The target is repressor protein C2 from Gammaproteobacteria, or possibly one domain of it.

Target sequence: MNAHWLATGDGEIGLGVGNVEVGPDIKGRIPLINWVQAGDWTEIAEGFAHEDAEEWREVTGKAHEGCFALRVKGDSMENPSGKKSIPEGAVIVVDPELPYSSGSLVVARLDDSKEATFKQLVIDGEQKYLKPLNPQYPAIPINGNCTIIGVVRQAIIDFW

Its binding site is assembled from strands, loops and short helical stretches, and the starting design, a 63-residue minibinder, lies across it with two helices.

Starting sequence: SEGLSEEERLARMRELRQRMRALRERARGARLTDEEQAEYQAAMRALFRAYMRLLYERARARQ

Structure prediction before any mutation:
Amino acid sequence: MNAHWLATGDGEIGLGVGNVEVGPDIKGRIPLINWVQAGDWTEIAEGFAHEDAEEWREVTGKAHEGCFALRVKGDSMENPSGKKSIPEGAVIVVDPELPYSSGSLVVARLDDSKEATFKQLVIDGEQKYLKPLNPQYPAIPINGNCTIIGVVRQAIIDFW
Amino acid sequence: SEGLSEEERLARMRELRQRMRALRERARGARLTDEEQAEYQAAMRALFRAYMRLLYERARARQ
């Protein structure tokens, strides 16, 4: 698990004095966008084309220029008793180019929702579901109008 | 793709958005067929790639 930025502990992604690693300009950085920007593609050409990312985040994983980040909202992917748990406030790195399969953690848009959602894709025969990792939430059957925006390749948890 | 001006990239994004909108309007709220859904998803991915490239190009211009 890519747990967090450990270099300095100075908040987001920090560099310590006296042992500074040269940060890349935009290489190694990905745009942090919001859930509406991730999900509302009918507005991208007109409204969102003039908006910049909320910020640019340095990452240490295998991110590339096509990746983006989202901050997890809500607790539907928290599962403290499970093998995977992604808490509210974590930053997920999403890769639109990775292939997905059953079990993949995905960012998807259902039907005409204005926002994307973060769930586990489950494929059981011809039936497909978006499953929260938190068992207190119901799985959401996919009945045809679902766009997989990308596969989550890491989650970054900042403790400060 | 590489080499597009910002204006050209915005025009490509508008074309992709219009195609997506046309698919949804033709369906008039009905569920898209599997073929239509695949076409919609391909256009959405292309639109998102174009948007990401726009963000990166603007960020690079500020260096």
């Amino acid at each position: 698990m890519n747990a967090h930025w450990l270099a300095t502990g100075d908040g987001e992604i920090g560099l310590g004095v006296g042992n500074v690693e040269v940060g890349p300009d935009i290489k190694g950085r990905i745009p942090l966008i919001n859930w509406v920007q991730a999900g509302d593609w009918t507005e991208i050409a007109e409204g969102f084309a003039h908006e910049d990312a909320e910020e640019w985040r340095e990452v240490t994983g295998k991110a590339h220029e096509g990746c983006f980040a989202l901050r997890v909202k809500g607790d539907s992917m928290e599962n403290p008793s499970g093998k995977k748990s992604i808490p509210e406030g974590a930053v997920i790195v999403v890769d639109p180019e990775l292939p997905y399969s059953s079990g993949s953690l995905v960012v998807a848009r259902l039907d005409d929702s204005k926002e994307a959602t973060f769930k586990q894709l489950v494929i059981d025969g011809e039936q497909k579901y978006l499953k929260p990792l938190n068992p207190q939430y119901p799985a959401i059957p996919i009945n045809g109008n679902c766009t997989i925006i990308g596969v989550v390749r890491q989650a970054i948890i900042d403790f400060w | 793709s590489e080499g597009l001006s910002e204006e050209e990239r915005l025009a490509r994004m508008r074309e992709l958005r219009q195609r997506m909108r046309a698919l949804r309007e033709r369906a008039r709220g009905a569920r898209l067929t599997d073929e239509e859904q695949a076409e919609y998803q391909a256009a959405m991915r292309a639109l998102f790639r174009a948007y990401m490239r726009l963000l990166y190009e603007r960020a690079r211009a500020r260096q």

The middle of the site is hydrophobic, formed by the target's P31, I33, W41, W56 and F68. Charged target residues, including D52, E65 and R109, lie around it, and the binder's second helix supplies most of the contacts. Every structure and binding outcome here is predicted by computation, and none is measured. Each mutant is made from, and compared with, the working design, the best one so far. Substitutions always refer to the binder.

The first mutant combines R31K, Y56V and Q63M. The binder's R31 hydrogen-bonds to the backbone of target N143, and its Q63 rests on target D25. Its Y56 packs against the target's I26, P31, W56 and E65 and also bonds to target backbone. The predicted effect is weaker binding, and the starting design stays. No reliable pose emerges. Valine can supply neither the reach nor the hydroxyl of tyrosine, which makes Y56V a reasonable suspect, though the three substitutions cannot be separated.

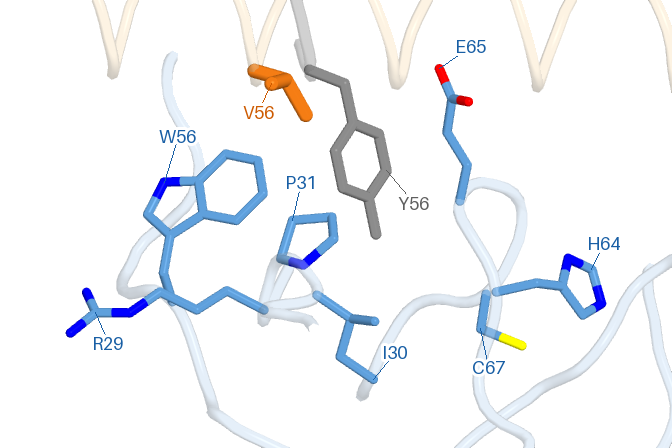
Y56V near target P31, W56 and E65, with the old side chain in gray, the new one in orange and target residues in blue. These views use one predicted model apiece and draw its polar contacts as dashes; some don't hold up in repeat predictions, and the text doesn't count them.

The next mutant pairs R31K with M44E, removing the arginine at target N143 and a methionine that packs on target T147. For this binder, the pair is predicted to help binding, and both enter the working design. The binder's K31 finds no stable partner, but its E44 forms a salt bridge with target R109 and a hydrogen bond to target T147, despite the like charge of target D40 nearby. A carboxylate can satisfy polar groups that methionine can only lean on, so M44E is the more plausible source of the gain, although it is not tested alone.

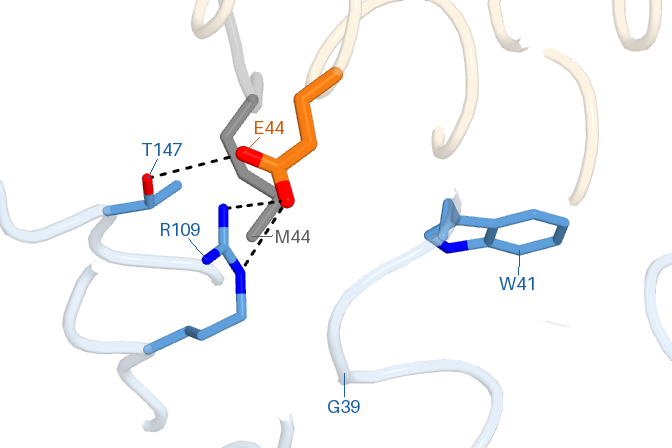
M44E with target W41, R109 and T147.

Q37L replaces a glutamine that now only grazes target N145. Applied to this binder, it yields about the same predicted affinity and is not kept. The leucine makes no lasting contact, suggesting that this edge position contributes little in the present pose.

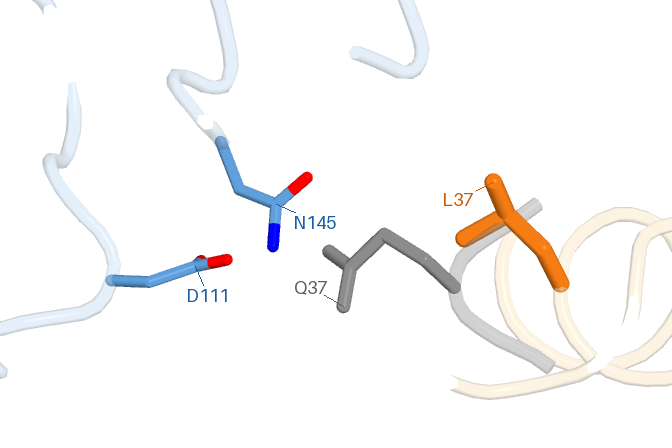
Q37L with target D111 and N145.

Q37L is then combined with Y51F and M52I. The binder's Y51 packs on the target's I33, Q37, W41 and H50 and bonds to the backbone of target E51, while its M52 lies on target P31, G66 and F68. The result is a predicted gain in affinity, and all three are carried forward. The pose shifts, placing the binder's L37 on target G144, its F51 on target Q37 and E51, and its I52 on target G66 and F68. Since Q37L alone was neutral, the gain probably involves the other two, whose slightly more compact, nonpolar side chains may let the helix settle differently.

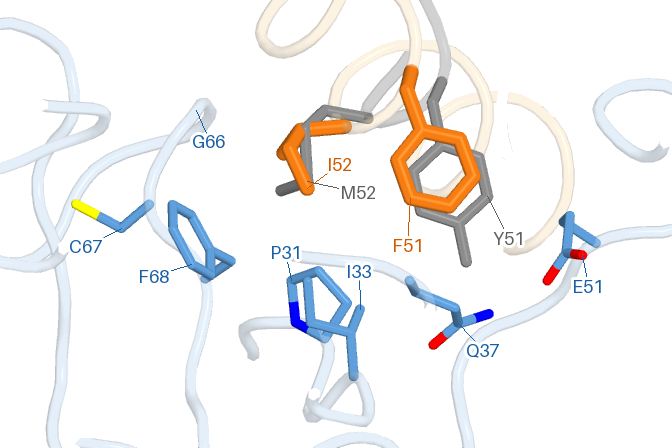
Y51F and M52I with target I33, Q37, E51, G66 and F68.

F48V shrinks a side chain that packs against the target's I33, A38, F68 and I149. Should it be adopted, the target is expected to be held more tightly, and it joins the working design. The valine keeps only target I149, but the first helix gains contacts: the binder's R17 packs on the target's own F48, and the binder's R21 bonds to the backbone of target T42. The large ring may have been propping the binder away from a better fit. A residue with many neighbors is not necessarily the best one for its position.

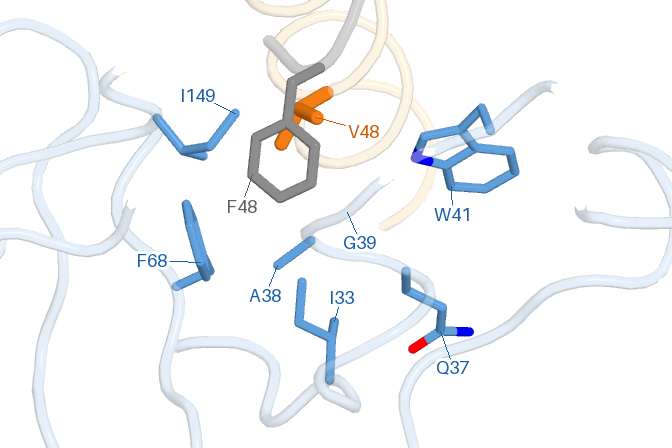
F48V with target I33, A38, F68 and I149.

The following mutant carries L47W and R62F. The binder's L47 packs on target W41 and F48, while its R62 just brushes target G23, P24 and D52. In the modelled complex this is an affinity-reducing change, and it is dropped. The tryptophan touches target W41 and A45, and the phenylalanine has no steady partner. The binder's positions 10, 13 and 47 all lose touch with target F48, so the bulky indole may be disturbing that cluster, though R62F could contribute.

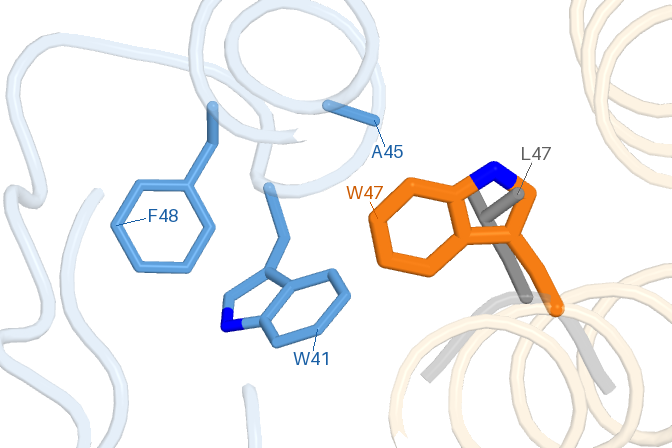
L47W with target W41, A45 and F48.

R24K, L37A and R45Q come next. The binder's R24 forms salt bridges with target D40 and E43 and bonds to target T42, its L37 rests on target N145, and its R45 packs on target I148. The computed effect is neither stronger nor weaker binding, so the working design is unchanged. The lysine pairs with target D111 instead, the alanine skims target N145, and the glutamine packs on target T147 and bonds to the backbone of target I148. The new polar contacts may simply offset the old.

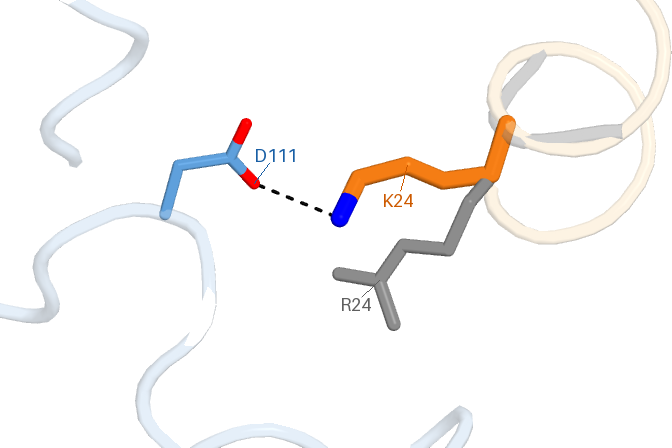
R24K with target D111, the earlier binder superimposed on the mutant's pose.

L55P and A59E alter neighboring turns of the second helix, where the binder's L55 packs on target P31, D52 and A53 and its A59 on target W56. The pair is predicted to hinder binding severely and is discarded. The mutant has no dependable pose. Proline lacks the amide hydrogen that a helix needs, and glutamate brings bulk and charge to a close contact with an aromatic ring, so either could be responsible.

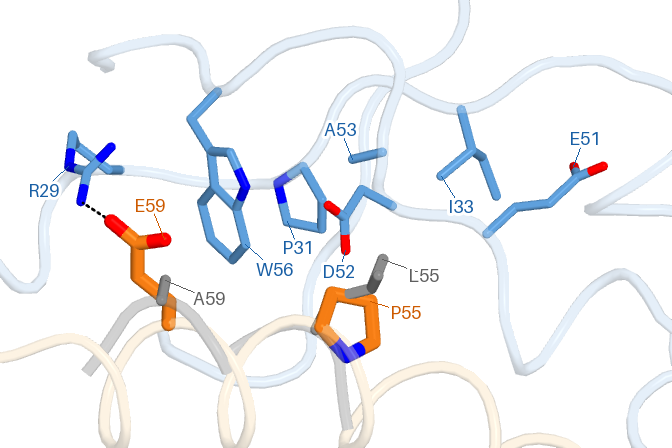
L55P and A59E with target P31, D52, A53 and W56.

R58F removes an arginine that hydrogen-bonds to the backbone of target A49 and E51. It yields a much looser binder in the prediction and is not retained. The phenyl ring only skims that loop, and the binder's L10, R17 and R21 lose packing contacts as well. This single substitution suggests that the target's exposed backbone carbonyls need a hydrogen-bond donor, and that the arginine helps to position the whole binder.

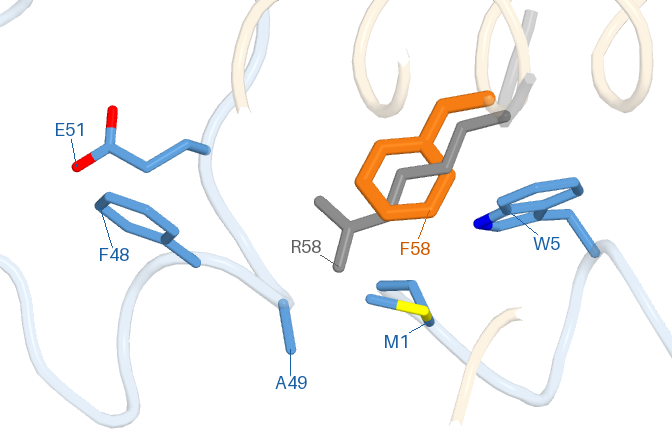
R58F with target F48, A49 and E51, the earlier binder superimposed on the mutant's pose.

Q41R and L47K each add a positive charge. The binder's Q41 bonds to the backbone of target C146 and packs on target T147, and its L47 sits on target W41 and F48. The prediction is a loss of affinity, and neither is kept. The arginine gains a salt bridge to target D111 and further hydrogen bonds, but comes close to target R109. The lysine still touches both aromatic rings and bonds to the backbone of target G39. Repulsion from target R109, or the cost of partly burying a lysine, may outweigh the added bonds.

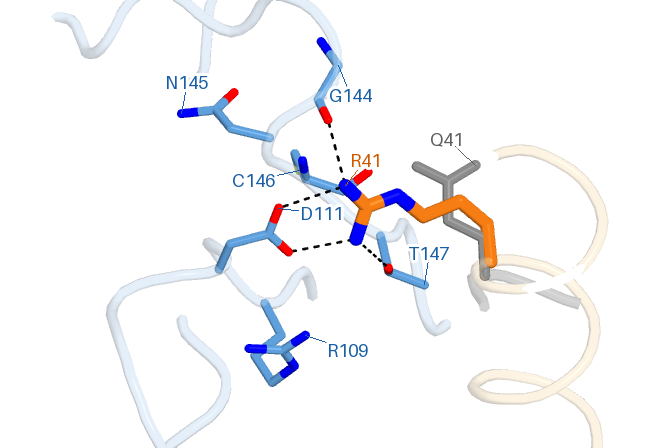
Q41R with target R109, D111, G144, C146 and T147.

Another mutant combines M13F, R14L and Q63K. The binder's M13 and R14 both pack on target F48, while its Q63 lies on target P24 and D25 and bonds to the backbone of the former. With these adopted, the target would be held far more weakly according to the prediction, so they are set aside. The phenylalanine packs on target A45 and F48, the leucine hardly reaches target A45, and the lysine has no stable contact. The binder's R17 also loses its hold on target I44 and F48, hinting that the first helix is less well seated.

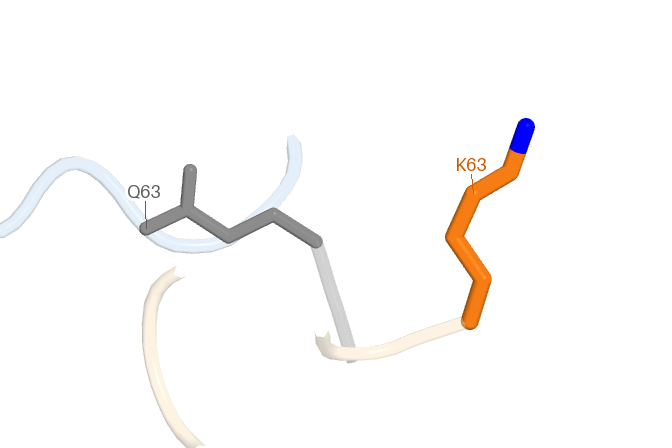
The Q63K site, with the earlier binder superimposed on the mutant's pose and no target residue near enough to draw.

R21N, E44K and I52Y touch three separate areas. The binder's R21 bonds to target T42, its E44 pairs with target R109, and its I52 packs on target I33, G66 and F68. The combination is predicted to reduce affinity greatly and is rejected. No credible pose is found. Reversing the charge beside target R109, crowding a hydrophobic patch with tyrosine and shortening the reach to target T42 are all possible causes.

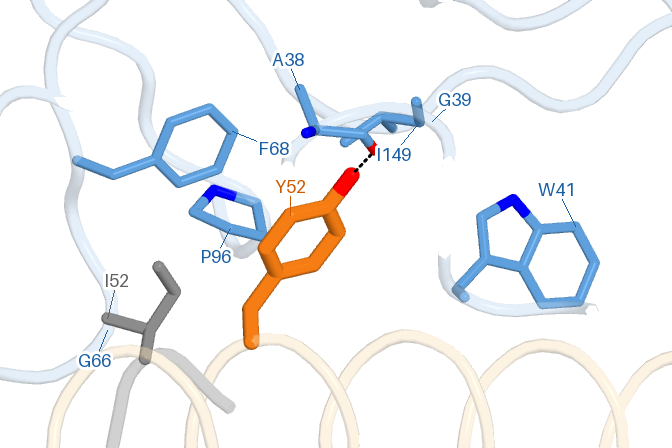
I52Y with target W41, G66, F68 and I149.

I52M alone restores the original methionine in place of the isoleucine on target I33, G66 and F68. The predicted effect is much weaker binding, and isoleucine stays. The complex can no longer be modelled with confidence. Methionine was accommodated earlier, alongside the binder's original F48 and Y51, so the preference appears to depend on context. The remodelled interface may need the shorter, stiffer, branched side chain.

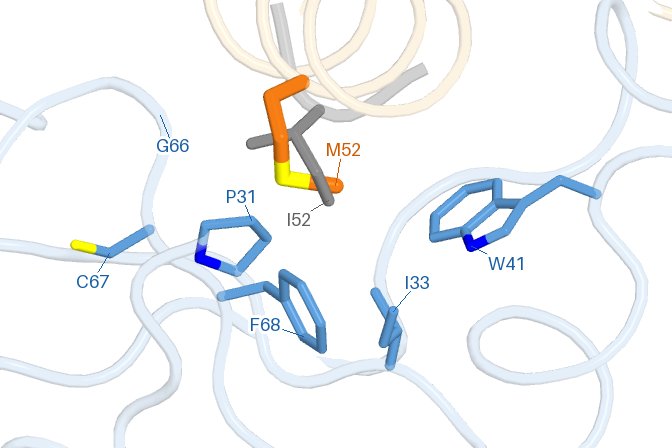
I52M with target P31, I33, G66 and F68.

R14Y and R62S replace the arginine that packs on target F48 and the one that grazes target G23, P24 and D52. For this binder, the pair is predicted to be roughly binding-neutral and is not taken up. The tyrosine packs on target G47 and F48 and bonds to the backbone of the latter, while the serine has no steady contact. Tyrosine seems able to stand in for arginine here, and binder position 62 probably contributes little.

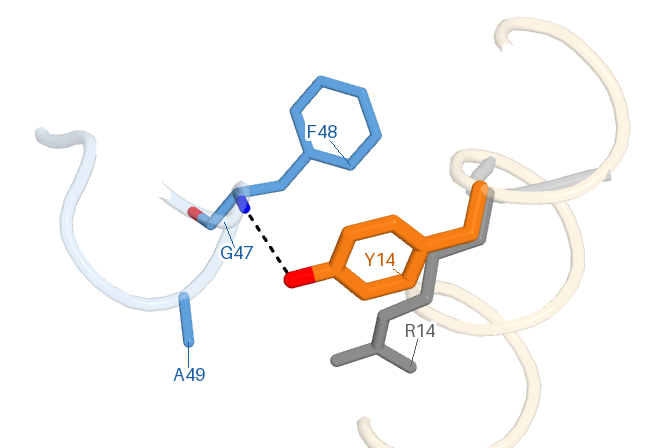
R14Y with target G47, F48 and A49.

Q63S shortens the terminal glutamine that lies on target P24 and D25. It yields a binder of about equal predicted affinity, and the glutamine is retained. The serine does not stay in contact with the target, so these interactions at the chain's end appear dispensable. By extension, the losses with Q63M and Q63K more probably arose from their accompanying substitutions.

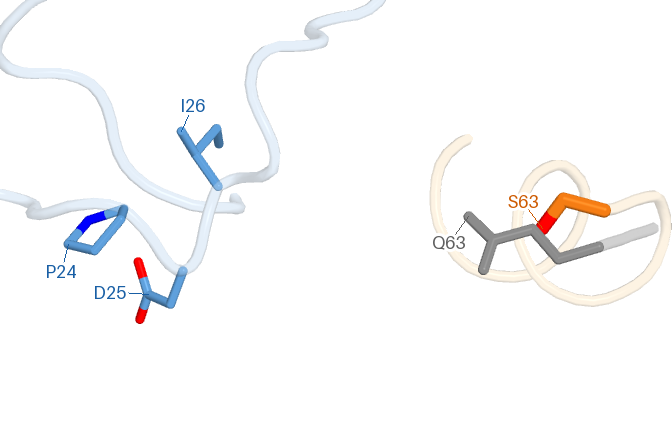
Q63S with target P24, D25 and I26.

R14Q, L54Q and Y56L are made together. The binder's R14 packs on target F48, which its L54 only brushes. Its Y56 spreads over the target's I26, P31, W56, E65 and G66 and bonds to the backbone of target C67. The outcome is a large predicted loss of affinity, and the working design stands. As with the mutant containing Y56V, no trustworthy pose results. This points to the tyrosine as an anchor, although it is never replaced alone.

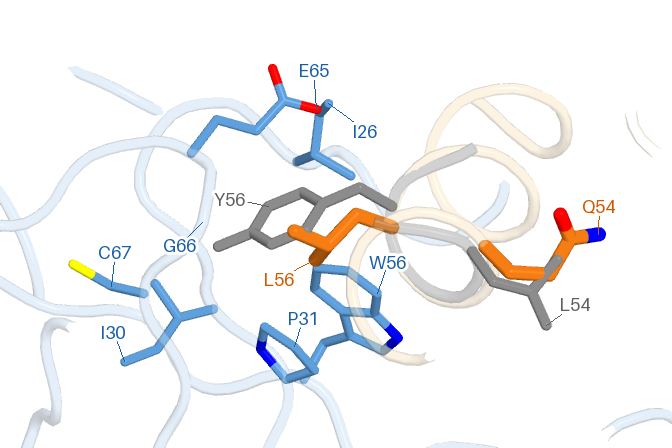
Y56L and L54Q with target I26, P31, W56, E65 and C67, the mutant superimposed on the earlier design's pose.

The best design overall carries R31K, Q37L, M44E, F48V, Y51F and M52I. It has a confidently modelled interface and is predicted to bind far better than the starting design.

Final sequence: SEGLSEEERLARMRELRQRMRALRERARGAKLTDEELAEYQAAERALVRAFIRLLYERARARQ

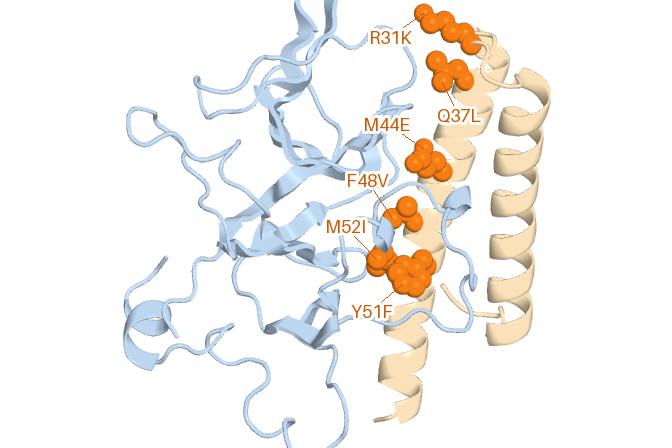
The final complex, with the target pale blue, the binder pale orange and side chains that differ from the start as orange spheres.

Against this target, the predictions favor a helix with compact hydrophobic side chains at its center: valine at binder position 48 against target I149, and isoleucine at 52 against target I33 and F68. Arginine at binder position 58 serves the backbone of target A49 and E51. Those three choices are supported by single substitutions. With less certainty, the predictions favor the binder's E44 opposite target R109 and T147, its Y56 across target P31 and W56, and its nonpolar L47, F51, L55 and A59. The first helix adds support by packing around target F48 and bonding to target T42, while binder positions 24, 37, 45, 62 and 63 appear more tolerant.

The changes to avoid, on the same predicted evidence, are extra bulk at binder positions 48 and 52, the loss of the donor at 58 and, more tentatively, a small aliphatic residue at 56, a large or charged one at 47, proline within the second helix and added positive charge near target R109.